User: How does this minibinder sit on its target, a nuclear transport factor 2 family protein from Nocardiopsis?

Target: MPQSPGGPPPPPTSASVSSIGVEHALLSYLYLDRGDPDGYASLVDGAARFEHPGFPVAFGSEEAAALVLKCYGSSGIHRPRRVVAADGDVVVTGVLTRRAGGGDDQEFADLFAITEHGLLSSWRRYHRPTG

Starting design: MIEELKKKAKEIDEIIDLLENDPEIIELMKNNPGIRSMLIMLAKAHREEISEKLKKGEVTISDVKKSVKSVQTLLFLIIKYGNQ

Predicted complex (target, then binder):
Amino acid sequence: MPQSPGGPPPPPTSASVSSIGVEHALLSYLYLDRGDPDGYASLVDGAARFEHPGFPVAFGSEEAAALVLKCYGSSGIHRPRRVVAADGDVVVTGVLTRRAGGGDDQEFADLFAITEHGLLSSWRRYHRPTG
Amino acid sequence: MIEELKKKAKEIDEIIDLLENDPEIIELMKNNPGIRSMLIMLAKAHREEISEKLKKGEVTISDVKKSVKSVQTLLFLIIKYGNQ
Repeated sequence: MPQSPGGPPPPPTSASVSSIGVEHALLSYLYLDRGDPDGYASLVDGAARFEHPGFPVAFGSEEAAALVLKCYGSSGIHRPRRVVAADGDVVVTGVLTRRAGGGDDQEFADLFAITEHGLLSSWRRYHRPTG
Repeated sequence: MIEELKKKAKEIDEIIDLLENDPEIIELMKNNPGIRSMLIMLAKAHREEISEKLKKGEVTISDVKKSVKSVQTLLFLIIKYGNQ
């Protein structure tokens, strides 16, 4: 094994935690659109708690991935438009469009909580009511 | 599935060693030292999760596939922030 005299790394900052959390949140849409539950689960903390109205609460990364994919997987393309991150929260707003058509956009907002490691620990989706 | 998951554990151990000790990686990430620290912590979190699965002996193909994605994400982020 190579030995490097580089010394211990500096402690993480809240900005770096938020940056990695944003990366995980954005990657989650790629796995969601691809229908890849293992990819999605790799972004989610093992103690995560994901909720969506009308479904049992999902505990852990595998159940969380299964819930989100069941609700929104493989049916379209998520196009994030804005991302705001602070204090362990990541908010993503954007549109979900049909994969084949475009034009029938559904606006969404996701609120993610992230762990100190930047893994997703909770998820809640809001969307514009339709009449 | 156990042997495949052990292989991914070794890959994560190597990534941690590179991030902690490799002078070229440390130099490439010098403008993002907080990110380097976060990636070490993230890699260790993934490594601990794999150790827990191996300890229980309940290893599935999903555990292996998840670990493949974890390694891919770590490498992607090293490249992204190591070139800035």

Model: Nothing here has been made or assayed: structures and binding effects are all predictions. The binder's helix 3 lies along the target's proline-rich loop (P9 to P12), the helix bearing S16, I20 and H24, and nearby H117 and L119. Helix 4 covers a more polar patch, where binder K69 and K80 form salt bridges with target D36 and E23, respectively.

User: What does a mutant with I40V, S62A and K80Y do?

Model: It scores far below the starting design, with no reliable placement on the target. Originally, I40 rests on target P9, S62 hydrogen-bonds to target D38, and K80 pairs with target E23. The substitutions remove a methyl group, a hydroxyl and a charge, and any could matter.

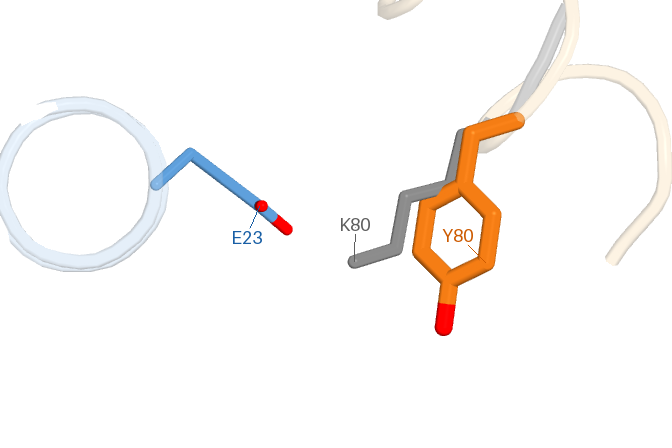
K80Y overlaid on the earlier pose near target E23, with the old side chain gray, the new one orange and target residues blue. These views use one predicted model apiece and draw its polar contacts as dashes; only those that persist from model to model count as bonds in the text.

User: And E14K?

Model: Predicted binding is stronger, making this the current lead. Neither side chain at this helix 1 position holds a steady contact with the target, so contacts don't explain the gain.

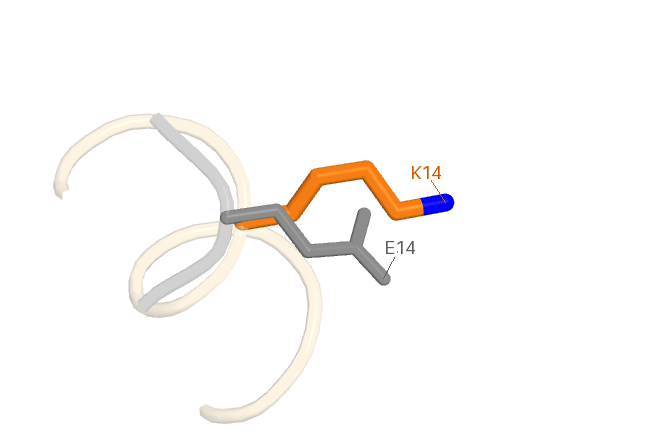
E14K, with no target residue close enough to draw.

User: What about G34E?

Model: It comes out far behind the current lead in the prediction. G34, in helix 3, makes a backbone hydrogen bond to target S16, while the mutant has no dependable pose. A side chain may be hard to fit among these particular neighbors.

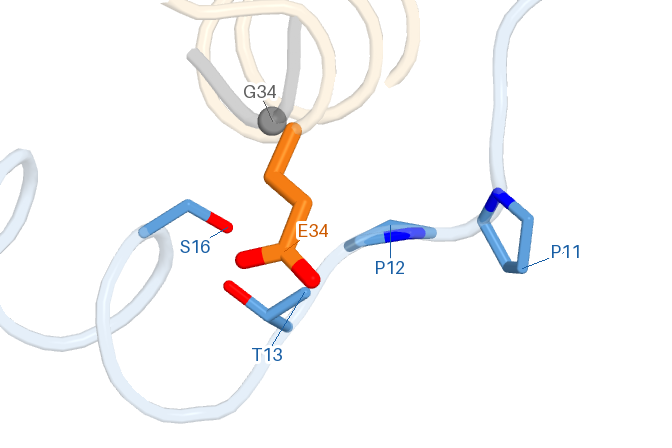
G34E overlaid on the earlier pose, with target P11, P12, T13 and S16.

User: How do P33R and K80H fare?

Model: Predicted binding is much weaker. P33 lies against target P10 and K80 pairs with target E23, but the mutant's position is uncertain. Losing either the ring packing or the full positive charge could contribute.

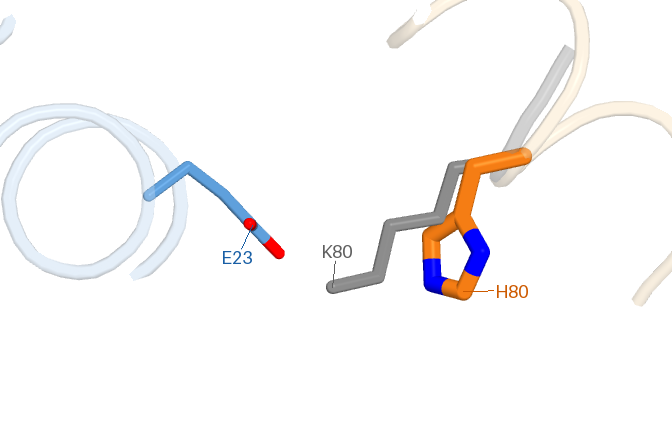
K80H overlaid on the earlier pose, with target E23.

User: What happens with I2E?

Model: This mutant scores far below the current lead and finds no clear binding mode. I2, in helix 1, has no lasting target contact. A charge there might disturb the binder's own packing.

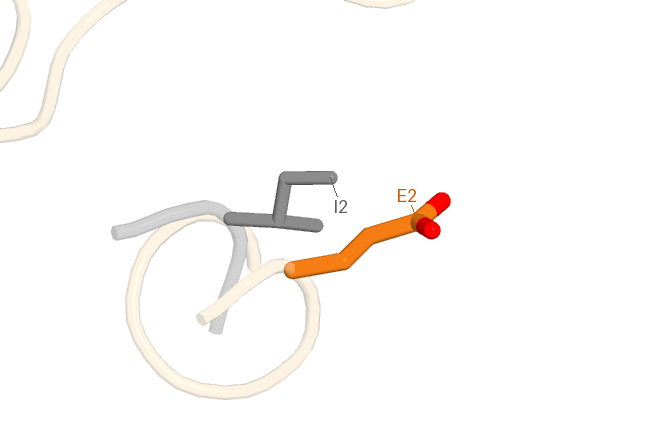
I2E overlaid on the earlier pose, with no target residue in range.

User: And Q72F with F76K?

Model: The pair falls far behind in the prediction, with no trustworthy pose. In helix 4, Q72 only grazes target Y31, and F76 grazes target E23. An aromatic beside tyrosine and a lysine beside glutamate sound complementary, so these contacts leave the drop unexplained.

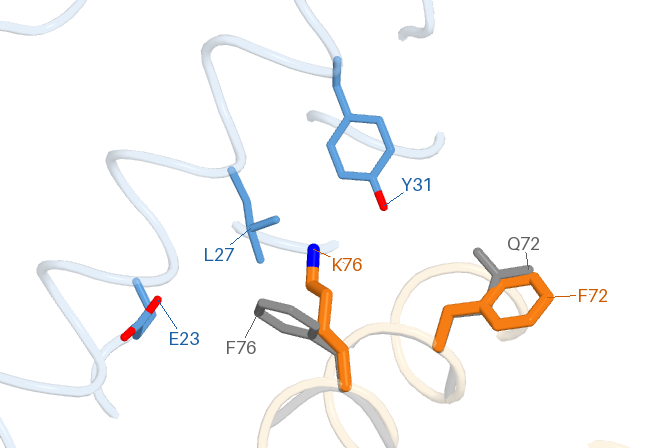
Q72F and F76K overlaid on the earlier pose, with target E23, L27 and Y31.

User: What do I26L and K66I do?

Model: They leave predicted binding much weaker and the placement unresolved. I26, in helix 2, brushes target P5 and G6. K66 packs against target A41 and S42 and hydrogen-bonds to S61. Isoleucine cannot supply that bond, a plausible cost, though I26L may share the blame.

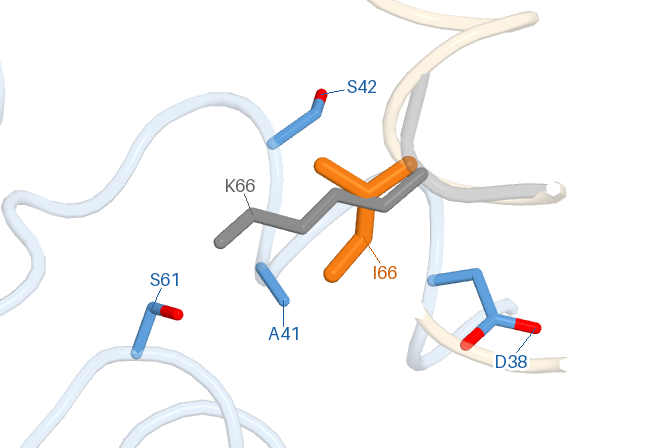
K66I overlaid on the earlier pose, with target D38, A41, S42 and S61.

User: What about K80M alone?

Model: It scores far below the current lead, without a reliable pose. Methionine keeps much of lysine's length but offers target E23 neither a salt bridge nor a good hydrogen bond, suggesting that this acid needs a polar partner.

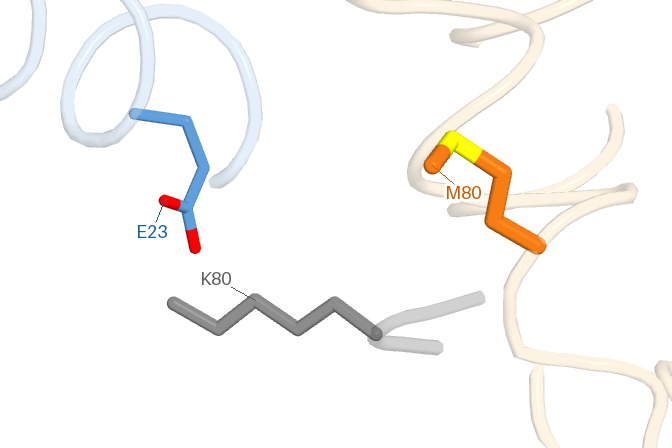
K80M overlaid on the earlier pose, with target E23.

User: And L39Y?

Model: Predicted binding is far weaker, and the mutant cannot be placed with confidence. L39, in helix 3, just reaches target I20. Tyrosine may be too bulky or polar for that spot.

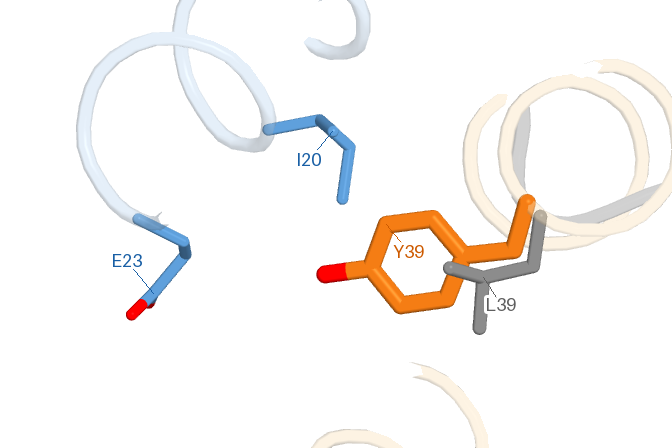
L39Y overlaid on the earlier pose, with target I20 and E23.

User: How about I26T with L39S?

Model: This mutant comes out far behind in the prediction, with no settled pose. I26 only skims target P5 and G6, and L39 skims target I20. Trading both for small polar residues may weaken the binder's own hydrophobic packing.

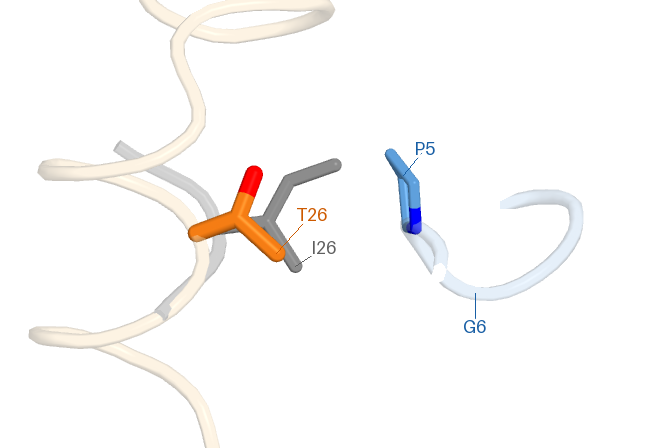
I26T overlaid on the earlier pose, with target P5 and G6.

User: What if G34E is combined with M38A?

Model: The mutant scores above the current lead and replaces it, carrying both substitutions alongside E14K. M38 touched target P12, S16, V17, I20 and H117, whereas A38 rests only on S16. E34 packs against target T13, and binder L39 takes over from I35 against target I20.

Since G34E alone scored far lower, M38A makes the difference when E34 is present, perhaps by freeing room one helical turn away. M38A by itself is untested.

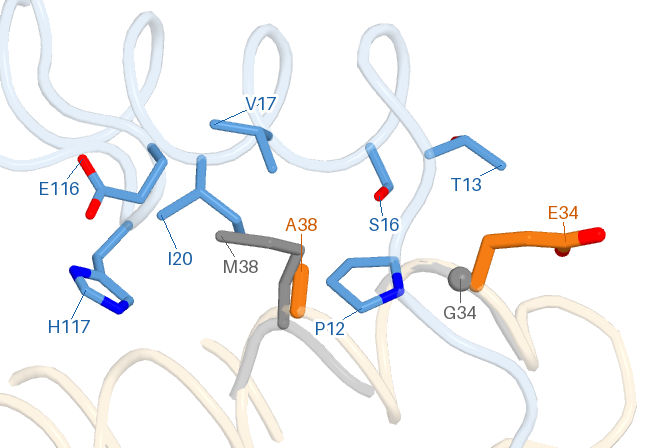
G34E and M38A, with target P12, T13, S16, V17, I20, E116 and H117.

User: What do E11D, V68G and S70R do?

Model: Predicted binding is stronger, and all three pass into the current lead. Positions 11 and 68 have no steady target contact before or after. S70 hardly reached target S42, but R70 packs against it and hydrogen-bonds to the backbone of target S42 and V44, as suits a long hydrogen-bond donor.

Binder K66 also gains a salt bridge to target E62, while binder L42 reaches target H117 and binder K69 reaches target S42. R70 is a plausible contributor, but no mutant isolates it.

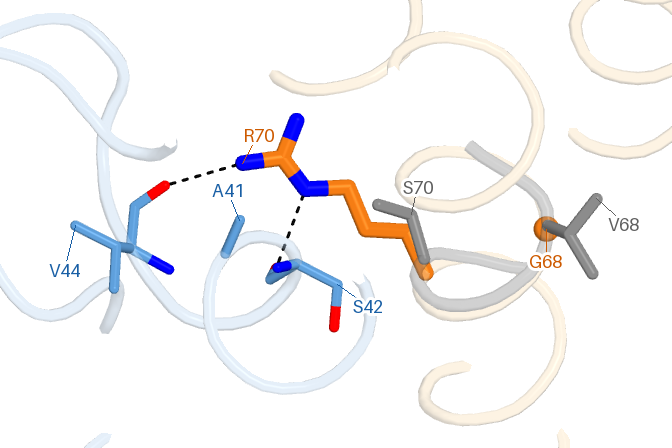
S70R and V68G, with target A41, S42 and V44.

User: And L42M?

Model: It comes out behind in the prediction. Binder L42 sits against target H24, H117 and L119. Methionine keeps both histidines but trades L119 for I20, while binder Y81 loses target E23 and binder A38 loses target S16. Leucine's branched shape may seat the helix better.

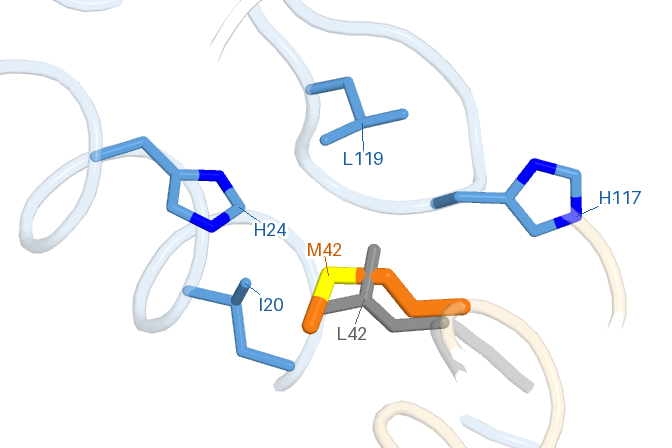
L42M, with target I20, H24, H117 and L119.

User: What about I35Q with K80H?

Model: The mutant scores about level with the current lead, so neither substitution is kept. Q35 preserves the packing against target S16 and adds a hydrogen bond to its backbone. H80 replaces the salt bridge to target E23 with a hydrogen bond, and binder Y81 shifts from E23 to target S19. In this setting, the salt bridge appears replaceable by other polar contacts.

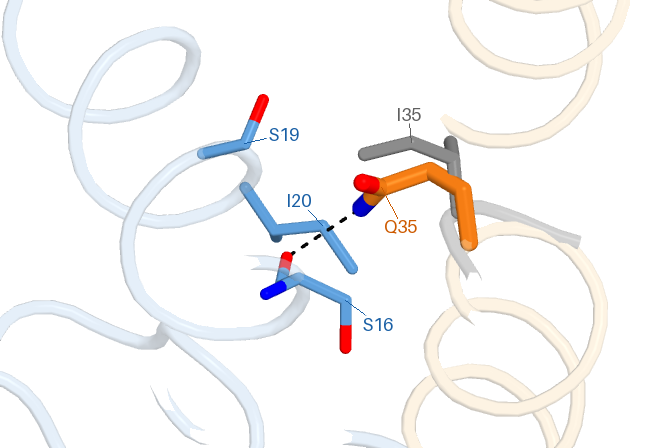
I35Q, with target S16, S19 and I20.

User: How do L42Y and E49Y fare?

Model: Predicted binding is much weaker. Y42 keeps target H24 and L119 but loses H117, and Y49 gives up E49's faint contact with target G46. Binder H46 loses target L119, and helix 4's contacts rearrange. The larger ring at 42 may fit poorly, though E49Y could also contribute.

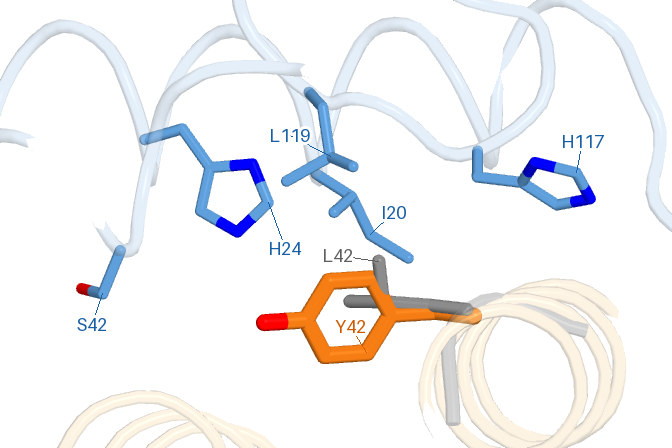
L42Y, with target I20, H24, S42, H117 and L119.

User: And E34R, D63A and K66N?

Model: Together they score below the current lead. R34 keeps E34's packing against target T13 and backbone hydrogen bond to target S16. A63 removes a like-charge clash with target E62. However, N66 retains only the packing against target S42, losing A41, the S61 hydrogen bond and the E62 salt bridge. Binder S62 also loses its bond to target D38. These losses may outweigh the relieved repulsion.

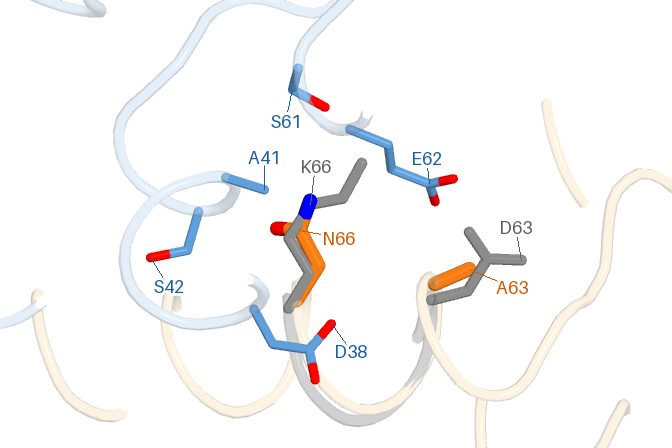
K66N and D63A, with target D38, A41, S42, S61 and E62.

User: Which design is best overall?

Model: The one carrying E11D, E14K, G34E, M38A, V68G and S70R. It scores far above the start, with a confidently predicted interface.

Final design: MIEELKKKAKDIDKIIDLLENDPEIIELMKNNPEIRSALIMLAKAHREEISEKLKKGEVTISDVKKSGKRVQTLLFLIIKYGNQ

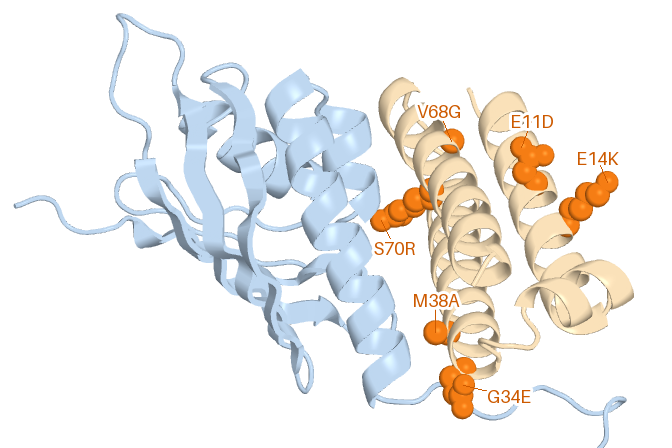
The final complex, with the target pale blue, the binder pale orange and side chains that differ from the start as orange spheres.

User: What does this target want from a binder?

Model: On helix 3, the predictions favor close, modestly sized packing: I40 and M41 against the target's proline loop, L39 against target I20, and L42 against target H24, H117 and L119. They also favor a small residue at 38 when 34 is glutamate.

On helix 4, they favor long, positive side chains: K66 for target S61 and E62, K69 for target D36, and R70 for the backbone of target S42 and V44. Target E23 appears to want a polar partner such as binder K80.

They disfavor methionine at 42 or 80, tyrosine at 39 and glutamate at 2. Combinations that replace K66 or put tyrosine at 42 also score lower, though the blame there is less certain.